The target is an HTH arsR-type domain-containing protein.

Target sequence: MLDRRLAETYAAWFRALADATRVQILNLLAEHPEPMTVGQIVERVPVGQSTVSAHLKVLAEARFVLSDKRGTATLYRVNQRCVSCFPSAADLVMGKTPAEVEAMLP

Starting antibody Fv, with heavy and light chains each numbered sequentially: VH: QVQLVQSGAEVKKPGASVKVSCKASGYTFTSYRINWMRQAPGQGLEWMGWINPRSGWAKYADKFQGRVTFTLDTSISTAYMELSRLRSDDTAVYYCARQLYYLLFFYYWGQGTLVTVSS VL: DVVMTQSPLSLPVTLGQPASISCRSSQSIDDFVGYILVHWYLQKPGQSPQLLIYKASNRASGVPDRFSGSGSGTDFTLKISRVEAEDVGVYYCMQSDEYPYTFGQGTKLEIK

Predicted structure:
């Protein structure tokens, strides 16, 4: 059985991604070569700026997304650490051992 | 069996351009990024950037921005790196490497392509 | 840019003896749920680099168990418990925690 602390971490990650728009925003940031402003994200998703900002706050709280200031703009980018670790979380929840998860890597 | 096979060695003059190919086989080409690294003679490795065959998006290390272009021909599972306005300090072995985008390390590498820039 | 500094740069070792290579980052590379984005490669003479260790401590497929990695924060170590002739080459650490991805300057391991 997963350790309680790890299960709580994974639960927080799954809650952060329990919204189709947040999934789309995270995927956009993970694939896009450069950090993006709220306005740039709004151009790519079918929701308004205040909704995008609220979603980014949720993603940042779960540490999927980081932000940096550039002049007066805030730029958002995927947290590489979460991109690297999150796929393993689903496998471990589904009962794969850490060794089985590692064997599935390249 | 995953393989990345690169084009042969090139000799160029300063100011010219070079285009190195990286032909992939043994996997679904569009599921993995292709990264480019280089290594000057007797020196260490330097990351140049990546291209994502699924989206066509590319990221370039700032040092190479404006001089390097990554392109693709998905019909033949091939990635290309073109470096323009060549200088003598661009003499290096250039490598491609496969990356699943969430695995931020390189297991499969091409064999390397020596590019020599001399007058 | 995150600078990765290796030491020593040259490492002569007697066959069968242990070896240790250090890599220091210019800023902390956080341990996030066991995911430290520091990796080790070996480039044997005349070959492409090959992955040895990923995420600080995980051996890549096909890498003998005499290789181990450890470290956190700014200090990372690759150890070889008993050096063999096939271990000759240049060892590089790499970070992929932040763009641009950066490599250490390399440690040349030689049999003396």
């Amino acid at each position: 059985m997963l350790d309680r602390r790890l299960a709580e971490t994974y639960a927080a990650w799954f809650r952060a991604l329990a919204d189709a728009t947040r999934v789309q925003i995270l995927n956009l940031l993970a694939e896009h070569p450069e950090p993006m402003t709220v306005g740039q994200i709004v151009e790519r998703v079918p929701v308004g700026q205040s909704t995008v900002s609220a979603h980014l706050k949720v993603l940042a709280e779960a540490r999927f997304v980081l932000s940096d200031k550039r002049g007066t703009a805030t730029l958002y980018r995927v947290n590489q650490r979460c991109v690297s670790c999150f796929p393993s979380a689903a496998d471990l929840v589904m009962g794969k051992t850490p060794a089985e998860v590692e064997a599935m890597l390249p | 069996q995953v393989q990345l096979v690169q084009s042969g060695a090139e000799v160029k003059k300063p100011g010219a351009s070079v285009k190195v190919s990286c032909k992939a086989s043994g996997y679904t080409f569009t599921s993995y990024r292709i990264n480019w690294m280089r290594q000057a003679p007797g020196q260490g490795l330097e990351w140049m950037g990546w291209i994502n065959p699924r989206s066509g998006w590319a990221k370039y290390a700032d040092k190479f921005q404006g001089r390097v272009t990554f392109t693709l021909d998905t019909s033949i599972s091939t990635a290309y790196m073109e470096l323009s306005r060549l200088r003598s300090d661009d003499t290096a072995v250039y490598y491609c490497a496969r990356q699943l985008y969430y695995l931020l390390f390189f297991y499969y590498w091409g064999q390397g392509t020596l590019v020599t820039v001399s007058s | 840019d995150v600078v990765m500094t290796q030491s020593p740069l040259s490492l002569p070792v007697t066959l069968g003896q242990p070896a240790s290579i250090s890599c220091r980052s210019s800023q902390s590379i956080d341990d996030f749920v066991g995911y430290i984005l520091v990796h080790w490669y070996l480039q044997k003479p005349g070959q492409s680099p090959q992955l040895l260790i990923y995420k600080a401590s995980n051996r890549a497929s096909g890498v003998p168990d005499r290789f181990s990695g450890s470290g956190s924060g700014t200090d990372f170590t690759l150890k070889i418990s008993r050096v063999e002739a096939e271990d000759v080459g240049v060892y590089y650490c790499m970070q992929s925690d932040e763009y641009p991805y950066t490599f250490g300057q390399g440690t040349k391991l030689e049999i003396k």

All structures and binding outcomes here are computed predictions, not laboratory measurements.

Q: Light Y35 rests against target S84 and C85 and hydrogen-bonds to S88. What does light Y35W do?

A: Predicted affinity decreases, and the starting design remains the current lead. The mutant cannot be placed reliably, but tryptophan's bulk or the missing hydroxyl may be responsible.

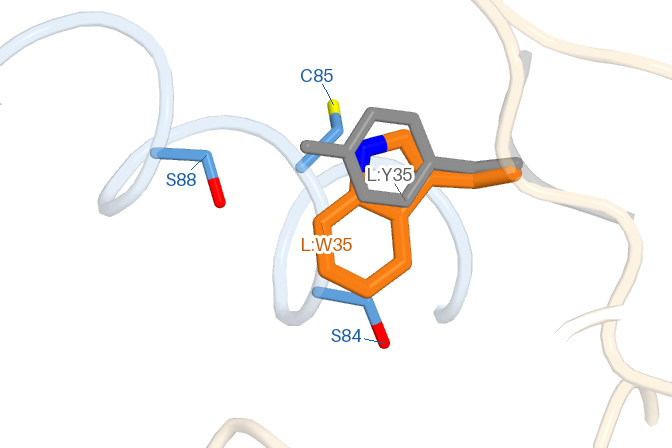
Light Y35W is shown with the old side chain gray, the new one orange, and target S84, C85 and S88 blue. Here and below, any dashes link polar atoms that lie close in one sampled model; the text goes by what most predictions agree on, which may be fewer bonds.

Q: Heavy W50 lies against target P33. How does heavy W50Y fare?

A: Predicted affinity decreases, with no dependable structure to inspect. Proline often stacks on aromatic rings, and tyrosine may offer too small a face.

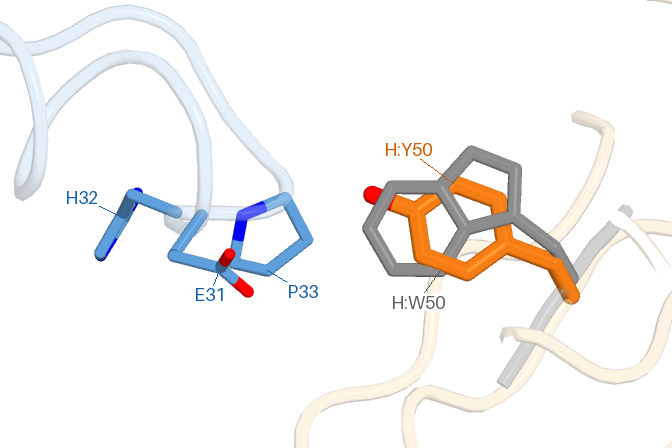
Heavy W50Y appears beside target E31, H32 and P33.

Q: Light A60 has no stable contact with the target. What follows from light A60F?

A: Predicted affinity increases, making this mutant the current lead. The new ring meets target L105, and heavy Y107 gains a hydrogen bond to the backbone of target P106. Phenylalanine probably covers a hydrophobic surface beyond alanine's reach.

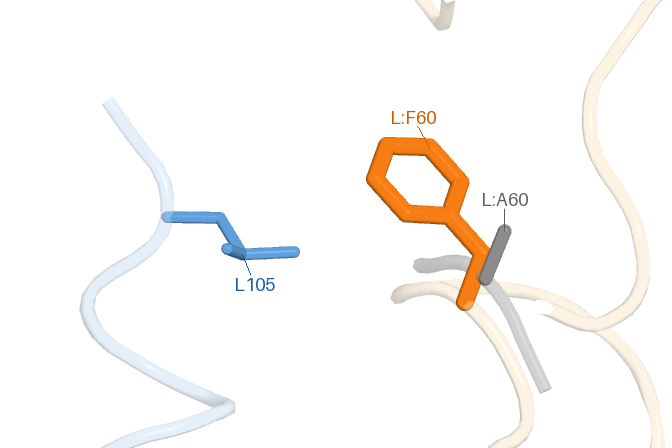
Light A60F appears beside target L105.

Q: Heavy W57 covers target E31, H32 and P33, light Y35 engages target S84, C85 and S88, and light L37 touches target R81. What about heavy W57Y + light Y35P + light L37D?

A: Predicted affinity decreases sharply, and the binding geometry is uncertain. Each mutation reduces a side chain's nonpolar surface, but none can be blamed alone.

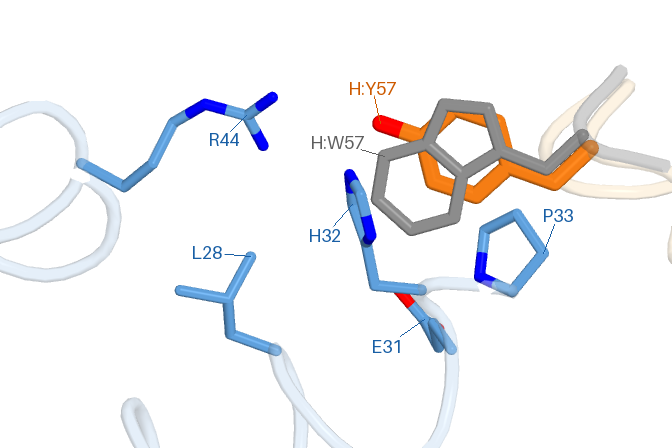
Heavy W57Y is shown near target E31, H32 and P33.

Q: Heavy Y102 contacts target V83 and P87, heavy Y107 touches and hydrogen-bonds to target P106, and light V33 meets target L6, T9 and W13. How does heavy Y102L + heavy Y107V + light V33I compare?

A: Predicted affinity decreases, and no trustworthy complex emerges. Losing the aromatic rings could matter, as could crowding by isoleucine.

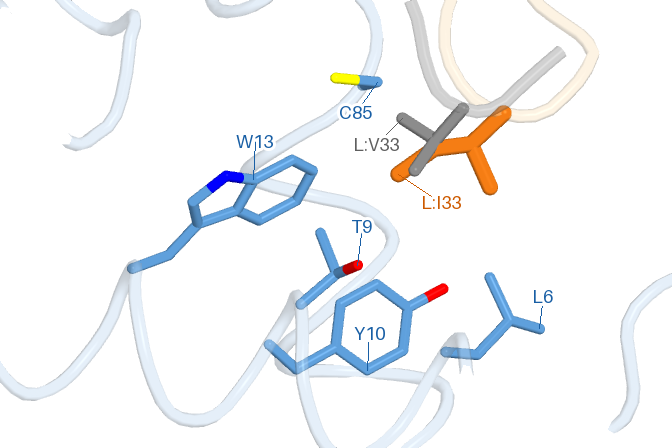
Light V33I is drawn with target L6, T9 and W13.

Q: Light I29 grazes target R81, light L37 leans on that same arginine, and light Y35 engages target S84, C85 and S88. What does light I29V + light Y35E + light L37D do?

A: Predicted affinity decreases, leaving the pose unresolved. Despite the nearby arginine, the new carboxylates may cost too much to strip of water.

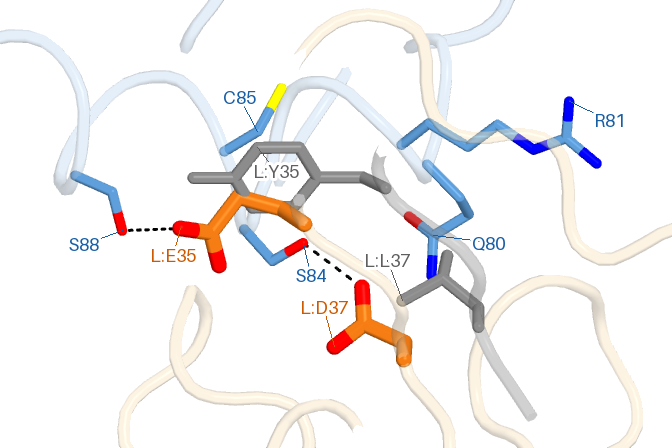
Light Y35E + light L37D appears with target Q80, R81, S84, C85 and S88.

Q: Light Y99 sits against target Q80. What happens with light Y99A?

A: There is a large decrease in predicted affinity. The mutant has no reliable placement, but the ring plausibly supports both target Q80 and the shape of its own loop, which a methyl group could hardly do.

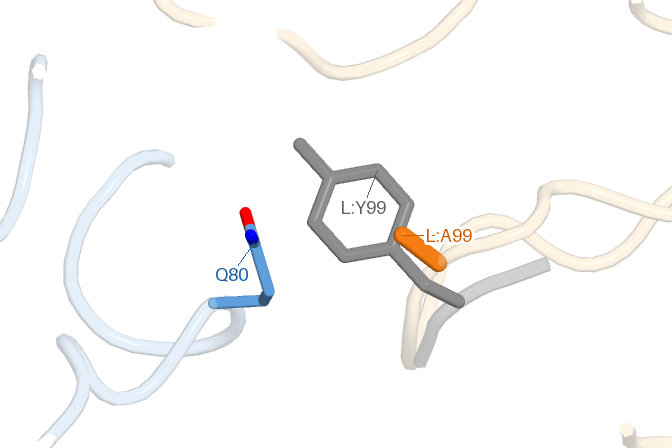
Light Y99A is shown beside target Q80.

Q: Heavy R98 hydrogen-bonds to the backbone of target P106, heavy Y101 brushes target V83, and light K55 forms a salt bridge with target E102. What about heavy R98M + heavy Y101I + light K55H?

A: Predicted affinity decreases. The new residues only skim the target, and heavy L100, L104 and Y107 lose interactions. Heavy V2 and Y27 reach target P106 and the heavy Y102 backbone bonds to target S84, apparently too little to replace the lost hydrogen bonds and salt bridge.

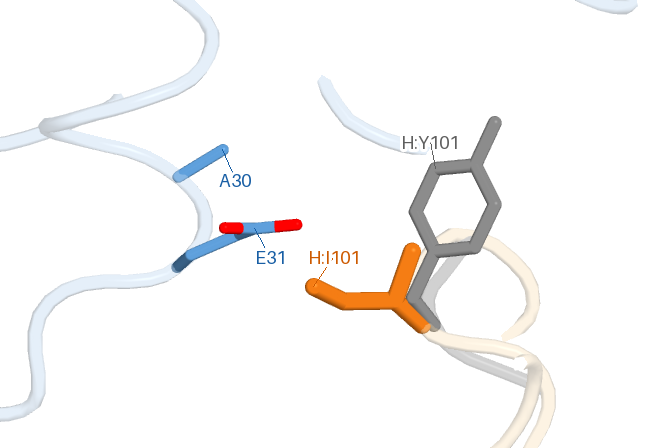
Heavy Y101I is drawn with target A30 and E31.

Q: Heavy R33 hydrogen-bonds to the backbone of target A30, heavy Y108 grazes target P106, and the light D30 backbone bonds to target R81. How does heavy R33L + heavy Y108L + light D30I fare?

A: This mutant's predicted affinity decreases. Neither leucine holds a steady contact, while light I30 keeps the backbone bond. Removing arginine's hydrogen-bond donor may contribute, as may removing a negative charge near target R81.

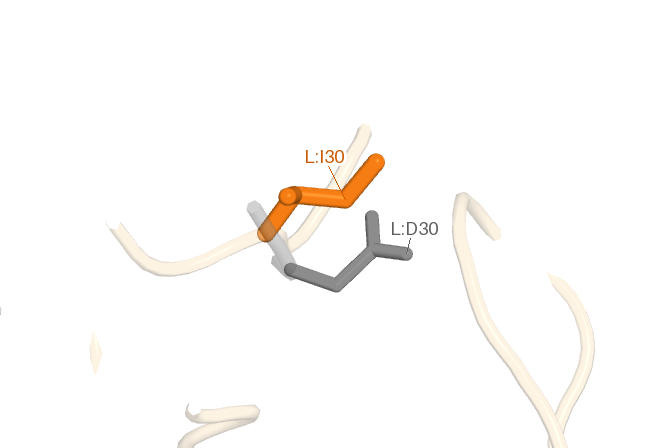
Light D30I is shown with no target residue close enough to draw.

Q: Heavy W57 spans target E31, H32 and P33, heavy A58 brushes target P33, and light V33 meets target L6, T9 and W13. What follows from heavy W57Y + heavy A58T + light V33G?

A: Predicted affinity decreases steeply, with no clear binding mode. Both mutants containing heavy W57Y fare very poorly, which casts suspicion on it without isolating it. Glycine also gives up valine's hydrophobic surface.

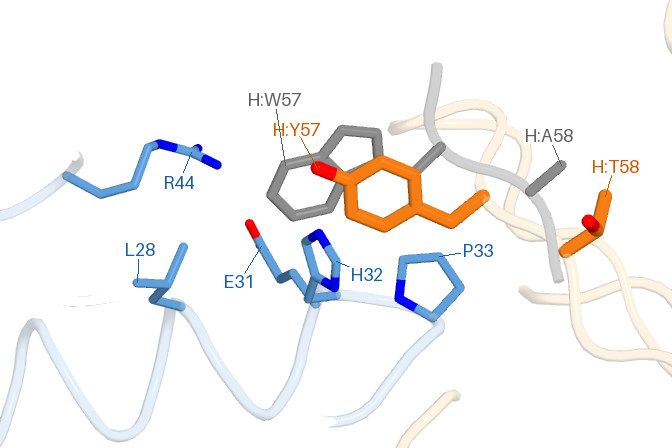
Heavy W57Y + heavy A58T appears near target E31, H32 and P33.

Q: Light Y101 hydrogen-bonds to target Q80. What does light Y101A do?

A: Predicted affinity is essentially unchanged, and the current lead stays. The bond disappears and light D97 no longer lies against target R81, but light E98 gains a salt bridge to target R77, which may compensate.

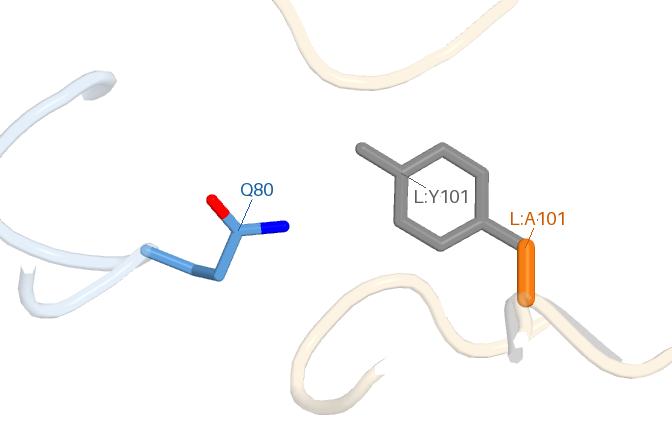
Light Y101A is shown beside target Q80.

Q: Heavy P53 makes no lasting target contact, light Y35 engages target S84, C85 and S88, and light Y101 bonds to target Q80. How does heavy P53T + light Y35E + light Y101P compare?

A: Predicted affinity decreases. Light E35 touches target C85 and bonds to S84 instead of S88, while the other new residues make no steady contact. Elsewhere some packing is gained, but heavy L100, heavy L104 and light Y54 lose some. The result fits a preference for tyrosine at light 35, though the causes are entangled.

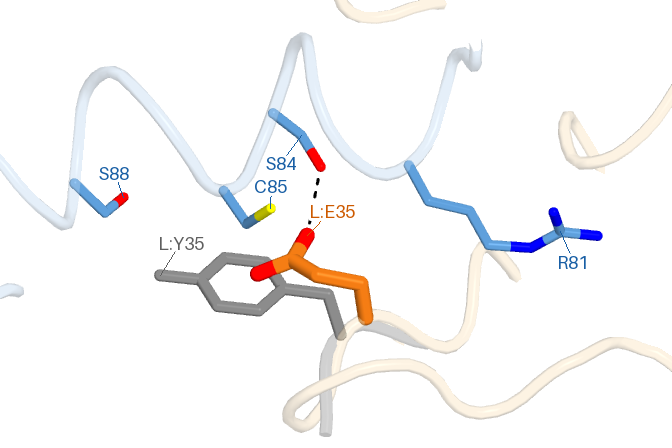
Light Y35E is drawn with target R81, S84, C85 and S88.

Q: Heavy L103 nestles against target L105 and P106. What happens with heavy L103F?

A: The mutation decreases predicted affinity. The ring contacts target E102 and L105 but not P106, and heavy Y102, heavy Y107 and light D97 lose interactions. The bulkier side chain probably nudges the interface out of register.

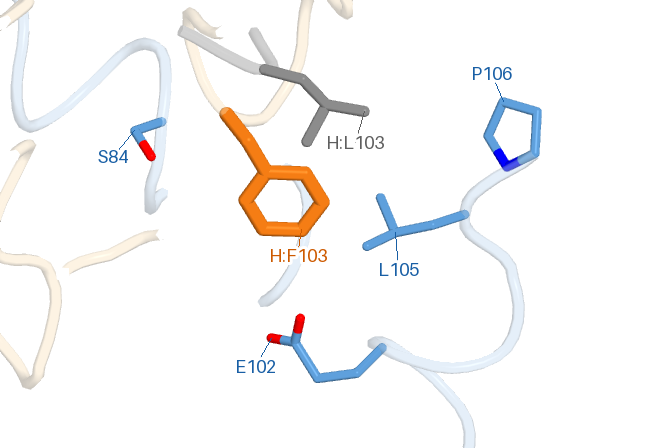
Heavy L103F appears with target S84, E102, L105 and P106.

Q: Heavy W57 lies across target E31, H32 and P33. What about heavy W57K?

A: Predicted affinity decreases greatly, and the complex cannot be modelled with confidence. Lysine could in principle pair with target E31, but this patch seems to need a broad aromatic face, consistent with the tyrosine mutants here.

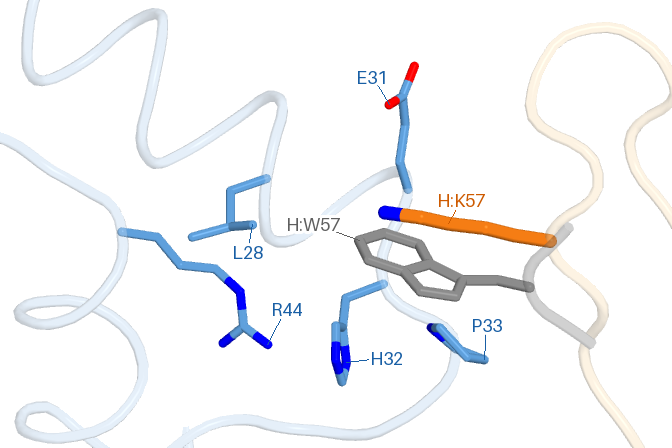
Heavy W57K is shown near target E31, H32 and P33.

Q: Heavy Y102 contacts target V83 and P87, heavy L104 touches target Q80, and light Y54 hydrogen-bonds to target E102 and touches L105. How does heavy Y102W + heavy L104N + light Y54K fare?

A: Predicted affinity decreases. Heavy W102 gains a backbone bond to target S84, heavy N104 bonds to target Q80, and light K54 forms a salt bridge with target E102. However, light F60 leaves target L105 and light Y101 loses its bond to target Q80. The new polar pairs may not repay the lost packing and the cost of shedding water.

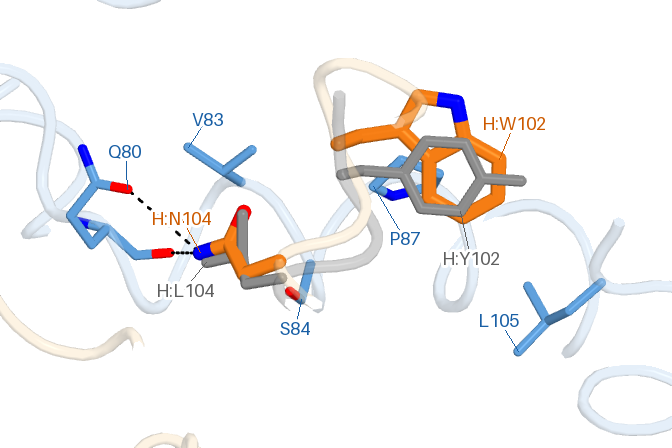
Heavy Y102W + heavy L104N appears with target Q80, V83, S84 and P87.

Q: Heavy A58 grazes target P33, heavy Q99 has no stable target contact, and heavy Y101 brushes target V83. What does heavy A58T + heavy Q99K + heavy Y101G do?

A: Predicted affinity increases sharply, and this becomes the current lead. Heavy G101 forms a backbone-to-backbone hydrogen bond with target P106, while heavy T58 and K99 only skim the target. Heavy L100 shifts from target P106 to L105, heavy Y102 trades target V83 for S84 and S88, and heavy Y107 loses its hydrogen bond. Glycine's flexibility may let the loop settle better, but no mutation's share is isolated.

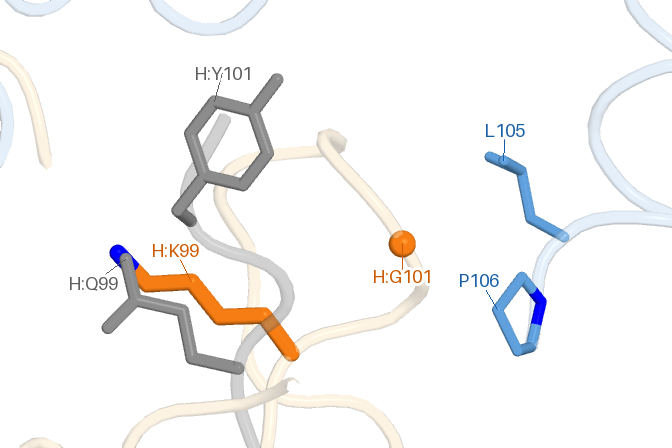
Heavy Y101G + heavy Q99K is shown near target L105 and P106, with the old binder laid onto the new pose.

Q: Heavy Y32 touches target P106, heavy L104 meets target Q80 and V83, and light F32 sits among target W13, R63, R81, C82 and C85. What follows from heavy Y32W + heavy L104V + light F32T?

A: A large decrease in predicted affinity follows, without a dependable pose. Threonine probably cannot fill phenylalanine's niche, though the heavy mutations may also contribute.

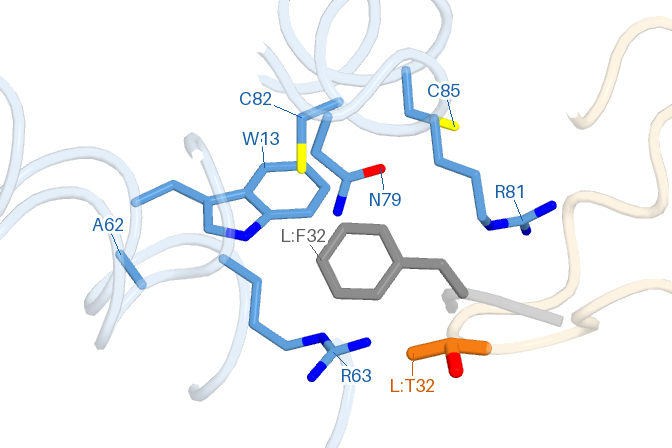
Light F32T is drawn with target W13, R63, R81, C82 and C85.

The best design overall carries light A60F + heavy A58T + heavy Q99K + heavy Y101G. Its predicted affinity is far above the start's, and its interface is modelled with confidence.

Final sequence: VH: QVQLVQSGAEVKKPGASVKVSCKASGYTFTSYRINWMRQAPGQGLEWMGWINPRSGWTKYADKFQGRVTFTLDTSISTAYMELSRLRSDDTAVYYCARKLGYLLFFYYWGQGTLVTVSS VL: DVVMTQSPLSLPVTLGQPASISCRSSQSIDDFVGYILVHWYLQKPGQSPQLLIYKASNRFSGVPDRFSGSGSGTDFTLKISRVEAEDVGVYYCMQSDEYPYTFGQGTKLEIK

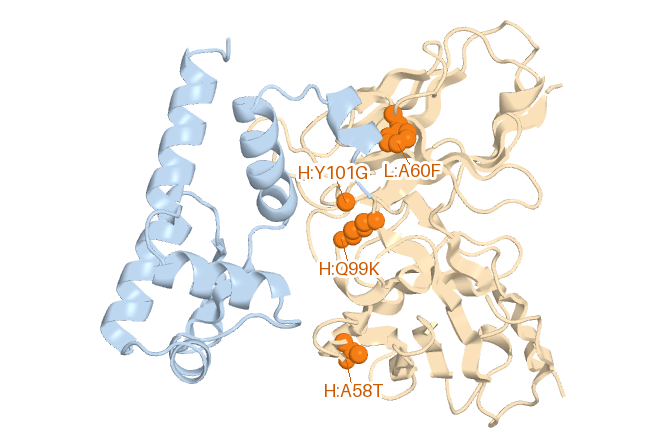
The whole final complex is shown with the target pale blue, the binder pale orange, and side chains that differ from the start as orange spheres.

The predictions favor aromatic surfaces of the right size: tryptophans at heavy 50 and 57 around target P33, tyrosine at light 35 beside target S84, C85 and S88, and tyrosine at light 99 against target Q80. Light F32 near target W13 also looks important, although it is never changed alone.

At the target's C-terminal end, from E102 to P106, they favor phenylalanine at light 60, leucine at heavy 103 and, tentatively, glycine at heavy 101. The modelled interface also matches charges, with heavy R54 and K59 facing target E31 and E34, and light D30 and D97 facing target R81.

The predictions argue against shrinking the central aromatics, enlarging light Y35 or heavy L103, and trading nonpolar contacts for charged or polar ones. Positions with little or no contact beside the target's C-terminal end appear the most promising places to make changes.